A methionine on one helix of SufB, a scaffold protein of bacterial iron-sulfur cluster assembly, lies at the centre of this binding site. A 64-residue minibinder surrounds it with side chains from its first helix and first strand, and that strand continues across a neighbouring hydrophobic patch.

The SufB sequence: MKYSTVQNWFPGDNNTGGILNFVTKRALCEGENSKMSWTQSETGSAITWKYPSCILRGDNSIGEFFSVALTSGHQQADTGTKMIHIGKNTRSTIISKGISAGHSQNSYRGLVKIMPTATNARNYTQCDSMLIGPDCGAHTFPYVECRNNSAQLEHEATTSRIGEDQLFYCLQRGISEDDAISMIVNGFCKDVFSELPLEFAVEAQKLLAISLEHSVG

The starting binder: MDFEKLMRFAAKYVSKIADYVFFGDSLFAEAKDKKILEELMRLAKEDGFDARVVDDYLEIYPKR

A model of the two together, with the target as the first chain:
Amino acid sequence: MKYSTVQNWFPGDNNTGGILNFVTKRALCEGENSKMSWTQSETGSAITWKYPSCILRGDNSIGEFFSVALTSGHQQADTGTKMIHIGKNTRSTIISKGISAGHSQNSYRGLVKIMPTATNARNYTQCDSMLIGPDCGAHTFPYVECRNNSAQLEHEATTSRIGEDQLFYCLQRGISEDDAISMIVNGFCKDVFSELPLEFAVEAQKLLAISLEHSVG
Amino acid sequence: MDFEKLMRFAAKYVSKIADYVFFGDSLFAEAKDKKILEELMRLAKEDGFDARVVDDYLEIYPKR
Repeated sequence: MKYSTVQNWFPGDNNTGGILNFVTKRALCEGENSKMSWTQSETGSAITWKYPSCILRGDNSIGEFFSVALTSGHQQADTGTKMIHIGKNTRSTIISKGISAGHSQNSYRGLVKIMPTATNARNYTQCDSMLIGPDCGAHTFPYVECRNNSAQLEHEATTSRIGEDQLFYCLQRGISEDDAISMIVNGFCKDVFSELPLEFAVEAQKLLAISLEHSVG
Repeated sequence: MDFEKLMRFAAKYVSKIADYVFFGDSLFAEAKDKKILEELMRLAKEDGFDARVVDDYLEIYPKR
């Protein structure tokens, strides 16, 4: 059995602001019962392309992709996942959280491919987007190719504006709008942040908070 | 809901918190100094949460 875990986190502003972030990563789960889990947080890039892929060859292998992508100003993010199921009883989970503010555009592209050999494969995909302000957008482009009729594929997608009740409560406490938005976004991302080591989750939140400053136009 | 209560606690005492993250069912908060950390722990317990120190953070979570 071959097991691997890949975690990739790219803070956008450690040395300078406005970084272009281009990442292509592949994982191969060859062994029976192997597992790969990928968690990422994307902020601070003018244009982001991130398309990790996981090939689930070994029977009972598991692939997980957890992502937060924040865009503000005029930034564009195009993030996505490729989950390719080859082995029997393979499972994949995708949770993607997109946050758009300002005049930004945030897109998720997902490919789930179930090969003819992937008997009883399962995929769960959850794509949630939060819109902050009237001039931004979020887009989901799922692609599913299923060549085995025993597979179970579930896809949930939501797009909603930032919760007005939560924002109002924070503002009534004298919290600035930027800080209130940051706190609400922190909660929106908690299930992805929980897949990081705590210190990385704290850093990811700090970077999100910085990127959200003055994002409401 | 338990998460909504955690968020309201964080908002109520945000001036005492340096860095924080919502993590699973918990709020992890770094206090602005050690004296404030002890105060935050007391305030969390008064508001009906449990709290414990984890490394440099105060973990605040619903009672179980």

All structures and outcomes here are computed, with a model's score for the interface standing in for any experiment. Each mutant is made from the best design so far and compared with it.

The first mutation is M7V, in the binder's first helix, where Met7 rests against SufB's Gln166, Met183 and Ile184. The result is a large predicted loss. The model cannot place the mutant reliably, so there are no new contacts to read. Valine is short, branched and a poor helix former, and it probably cannot reach the surface that methionine covers.

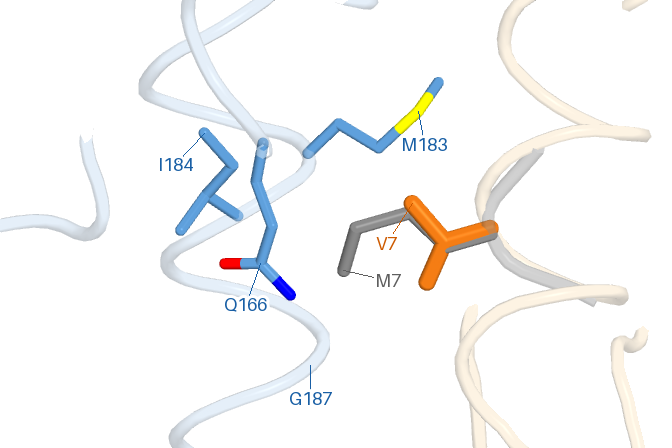
M7V overlaid on the earlier pose, with the old side chain gray, the new one orange, and target residues Gln166, Met183, Ile184 and Gly187 blue. Here and below, any dashes link polar atoms that lie close in one sampled model; the text goes by what most predictions agree on, which may be fewer bonds.

Y20H alters the first strand. The binder's Tyr20 lies against the target's Met183 and Asn186, hydrogen bonding to the backbone of the former and, through its own backbone, to the latter. The modelled interaction gets far weaker, and no dependable binding mode emerges. Histidine's smaller ring likely falls short of where the tyrosine hydroxyl reaches.

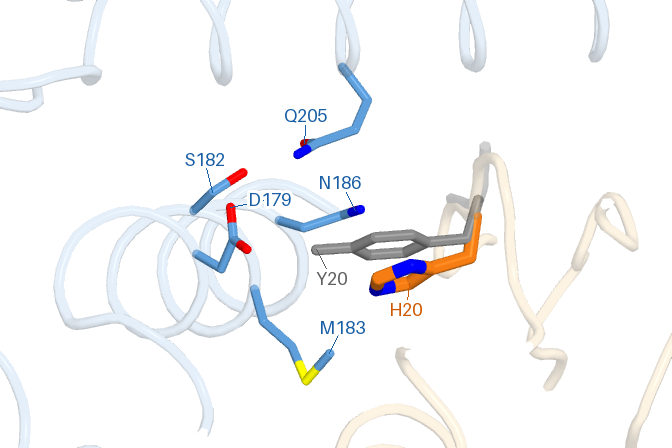
Y20H overlaid on the earlier pose, near target residues Ser182, Met183 and Asn186.

Back on the helix, A10F puts an aromatic ring in place of an alanine that touches SufB's Met183. This mutant is far inferior by the score. Its position on the target becomes uncertain, perhaps because a rigid ring has no room so close to the methionine.

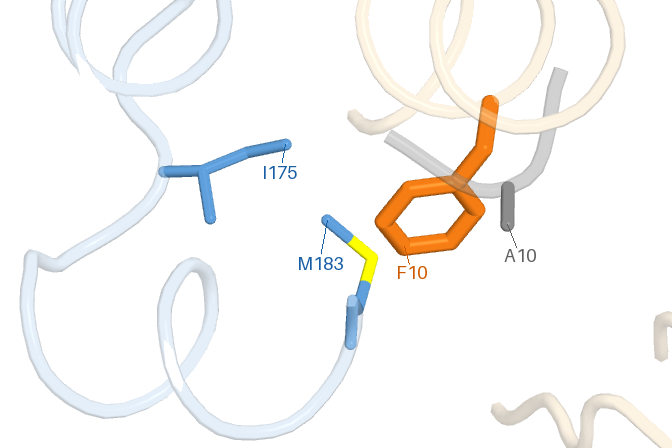
A10F beside target residues Ile175 and Met183.

F28Y adds a hydroxyl to a ring on the second strand that contacts the target's Leu198. It is predicted to impair binding. Tyrosine keeps that contact, while the binder's Asp19 stops packing against SufB's Lys206. A polar group may be unwelcome beside leucine, though the contacts offer no clear explanation.

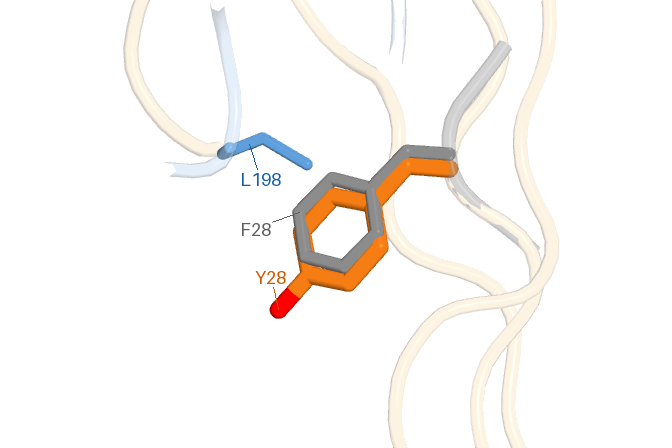
F28Y next to the target's Leu198.

V14Y enlarges a helix residue that sits against SufB's Ile175 and Met183. The change is expected to help, and this mutant becomes the best design so far. Tyr14 retains both neighbours and extends to the target's Asp179, touching it and forming a hydrogen bond. That extra reach seems to outweigh losses elsewhere, as the binder's Met7 parts from Ile184 and its Val21 from Phe193.

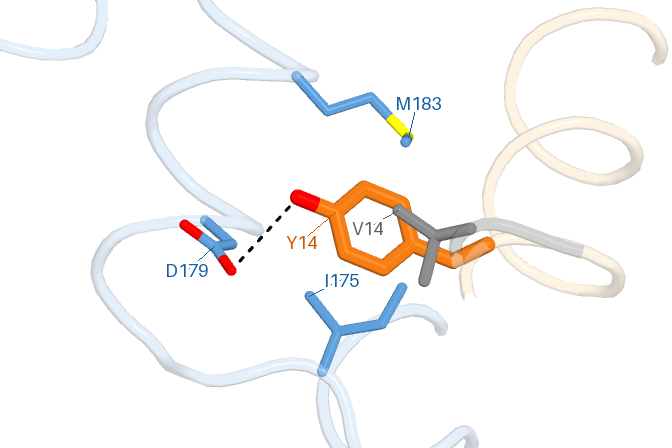
V14Y with target residues Ile175, Asp179 and Met183.

With Tyr14 in place, F22E brings a charge to the first strand. Phe22 lies across the target's Met183, Asn186, Gly187 and Lys190, and its backbone hydrogen bonds to Asn186. The predicted loss is large, leaving no trustworthy arrangement of the complex. Even with a lysine nearby, glutamate probably pays too much for shedding water on this surface.

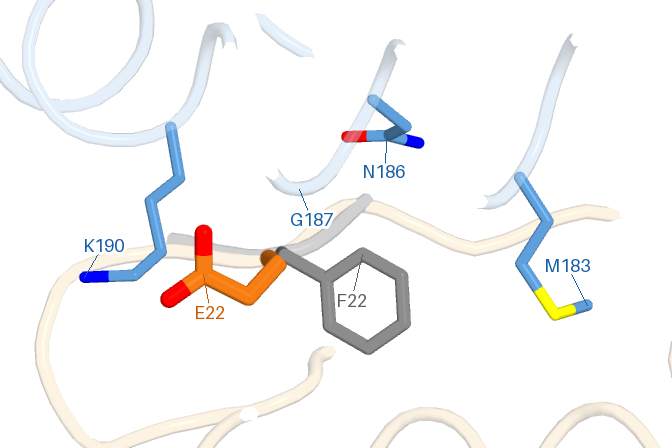
F22E superimposed on the earlier pose, with target residues Met183, Asn186, Gly187 and Lys190.

F22L exchanges the same ring, spanning the same stretch of target helix, for an aliphatic side chain. The modelled interaction gets much weaker, and the binder again cannot be placed with confidence. Hydrophobicity alone appears insufficient. SufB's Gly187 has no side chain, and the flat spot it leaves may suit a broad ring better than either leucine or glutamate.

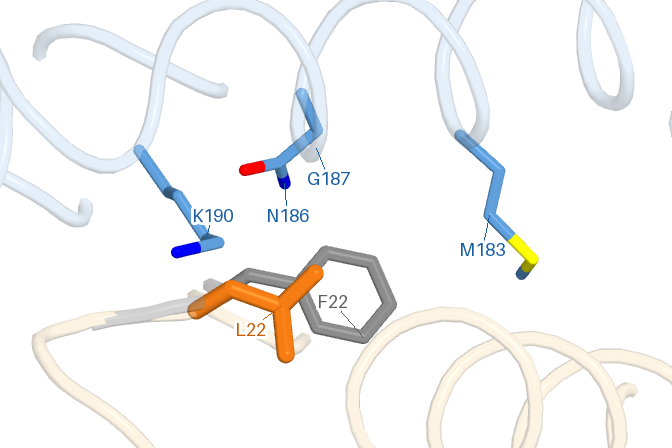
F22L superimposed on the earlier pose, facing target residues Met183, Asn186, Gly187 and Lys190.

Near the start of the helix, F3D replaces another ring that touches the target's Gly187 and Lys190. The score is essentially unchanged, so Phe3 stays. Asp3 forms a salt bridge with Lys190, and other contacts shift, with the binder's Tyr57 leaving SufB's Leu198 and Val202. The charge pair may roughly repay the lost packing.

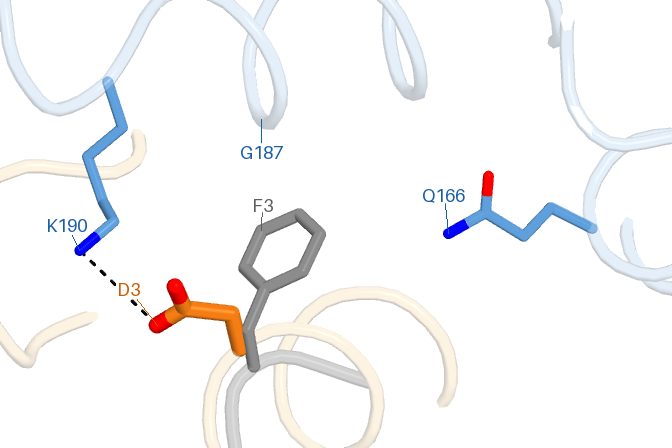
F3D with target residues Gln166, Gly187 and Lys190.

A10M returns to the alanine beside the target's Met183. It is predicted to make little difference and is not kept. Met10 touches only that same methionine, while the backbone of the binder's Gly24 switches its hydrogen bonding from SufB's Ser194 to Lys190. A flexible chain can presumably bend away where phenylalanine cannot, but its length finds no new partner.

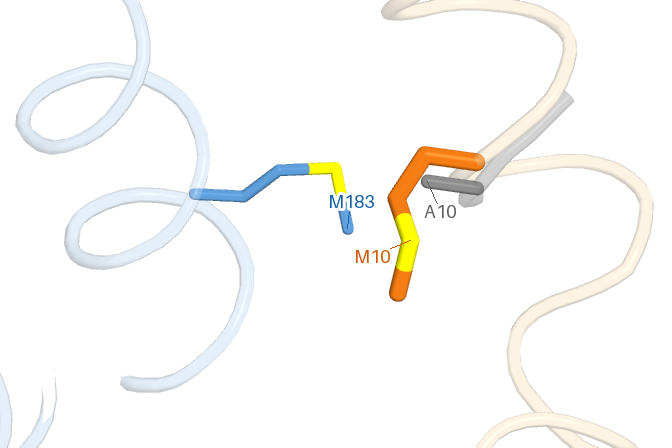
A10M against the target's Met183.

Y14H shrinks the ring that contacts SufB's Ile175, Asp179 and Met183. The mutant is inferior by the score. His14 reaches only Ile175, and the hydrogen bond to Asp179 is gone. Taken with the original valine, this suggests that the position rewards a side chain long enough to cover the hydrophobic pair and also bond to the aspartate.

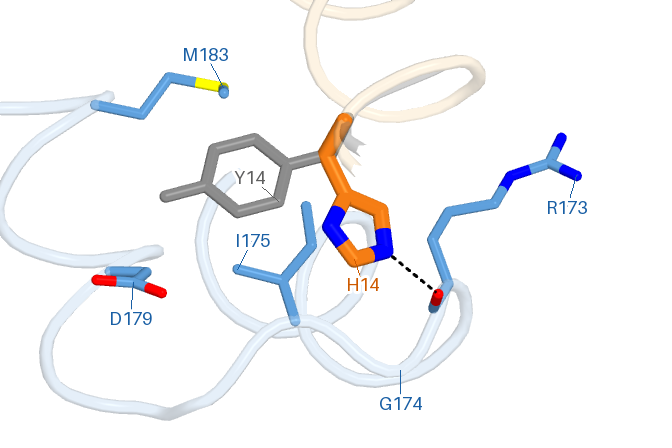
Y14H among target residues including Ile175, Asp179 and Met183.

G24V adds a side chain in the loop after the first strand, where Gly24 uses its backbone to hydrogen bond with the target's Ser194. It is expected to hurt badly. The model settles on no reliable complex. Glycine may permit a backbone bend, or a close approach to the target, that valine cannot manage.

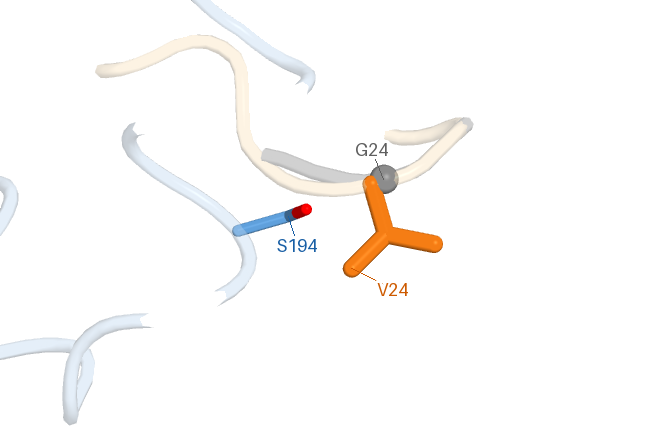
G24V near the target's Ser194.

M7F revisits the binder's Met7, which now touches SufB's Gln166 and Met183. The result is a large predicted gain, and the mutation is carried forward. Phe7 holds those contacts, recovers Ile184 and adds Cys170. Valine, methionine and phenylalanine rank in order of size, as though filling a hydrophobic pocket ever more fully. The binder's Val21 also regains the target's Phe193, and its Gly24 switches to Lys190, but both shifts occur in the neutral A10M too, so the pocket is the likelier cause.

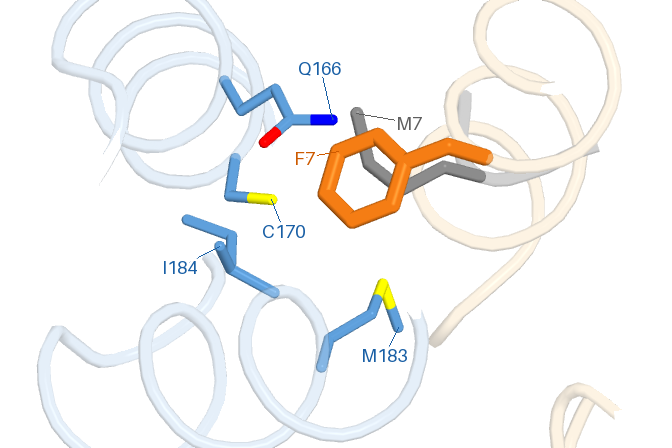
M7F with target residues Gln166, Cys170, Met183 and Ile184.

F23K puts lysine on the first strand, where Phe23 nestles among the target's Phe193, Ser194, Leu198 and Ala201. The modelled interaction gets stronger, making this the best design so far. Lys23 keeps all those neighbours and adds hydrogen bonds to the backbone of SufB's Ser194 and Leu196. Its hydrocarbon stem probably substitutes for the ring, while its amino tip satisfies carbonyls exposed where the target helix gives way to a loop.

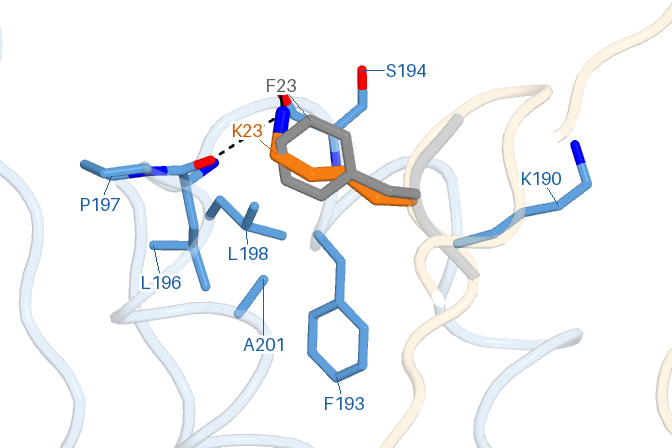
F23K among target residues including Phe193, Ser194, Leu196, Leu198 and Ala201.

E4N shortens and neutralizes a helix residue that hydrogen bonds to SufB's Gln166. The score stays about level, and Glu4 is retained. Asn4 only grazes the glutamine, which suggests that the original bond contributes little, perhaps because water competes for it.

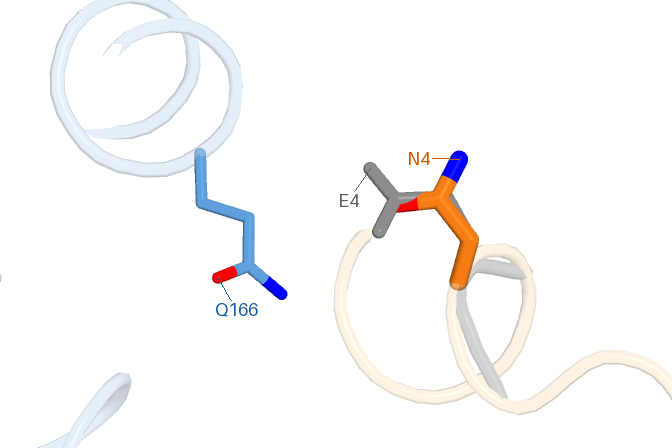
E4N beside the target's Gln166.

K23Y puts a ring back where lysine lies along the hydrophobic patch and bonds to the backbone of the target's Ser194 and Leu196. It is predicted to impair binding. Tyr23 preserves the packing and the Leu196 bond but loses the one to Ser194, plausibly because a hydroxyl has fewer hydrogens to donate than lysine's tip. The adjoining binder loop also changes partners: Gly24 trades SufB's Lys190 for Ser194, and Asp25 loses a salt bridge to Lys190.

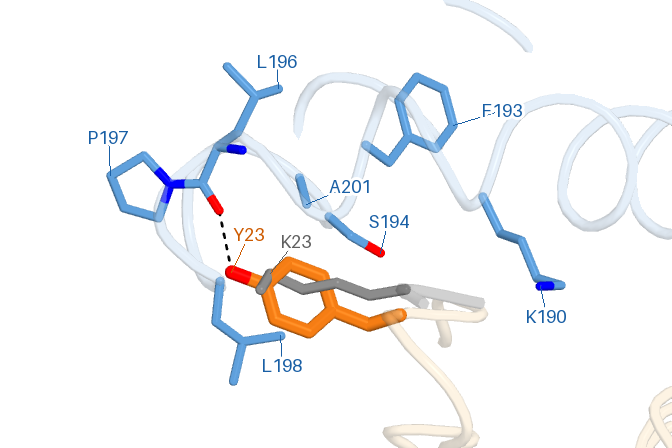
K23Y among target residues including Lys190, Phe193, Ser194, Leu196 and Leu198.

The best design overall is M7F/V14Y/F23K, which is far superior to the start by the score and has a confidently modelled interface.

Its sequence: MDFEKLFRFAAKYYSKIADYVFKGDSLFAEAKDKKILEELMRLAKEDGFDARVVDDYLEIYPKR

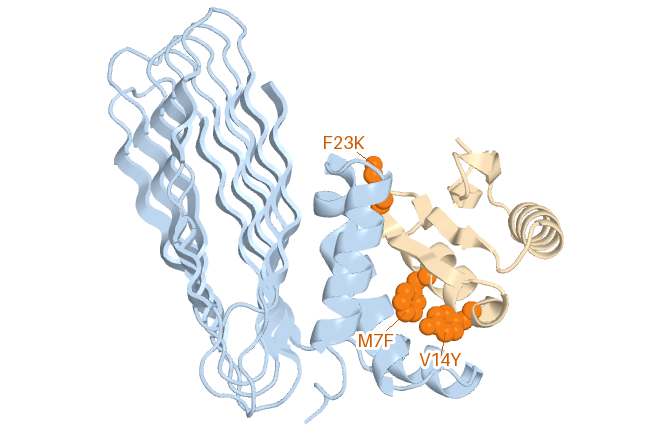
The final complex, with SufB pale blue, the binder pale orange and the side chains of M7F/V14Y/F23K as orange spheres.

Against this target, the predictions favor a cluster of aromatic side chains around SufB's Met183. On the binder's helix, that means phenylalanine at position 7 to reach the target's Cys170 and Ile184, and tyrosine at 14 to cover Ile175 and bond to Asp179. On the strand, it means tyrosine at 20 for the backbone of Met183 and phenylalanine at 22 over Gly187. Farther along, they favor lysine at 23, which combines packing with hydrogen bonds to the target's backbone, followed by glycine at 24.

Binder positions 3 and 4 look more forgiving, and position 10 accepts alanine or a flexible methionine. The predictions argue against smaller side chains at 7, 14, 20 and 22, a bulky ring at 10, tyrosine in place of Lys23 or Phe28, and a branched residue in place of the loop glycine.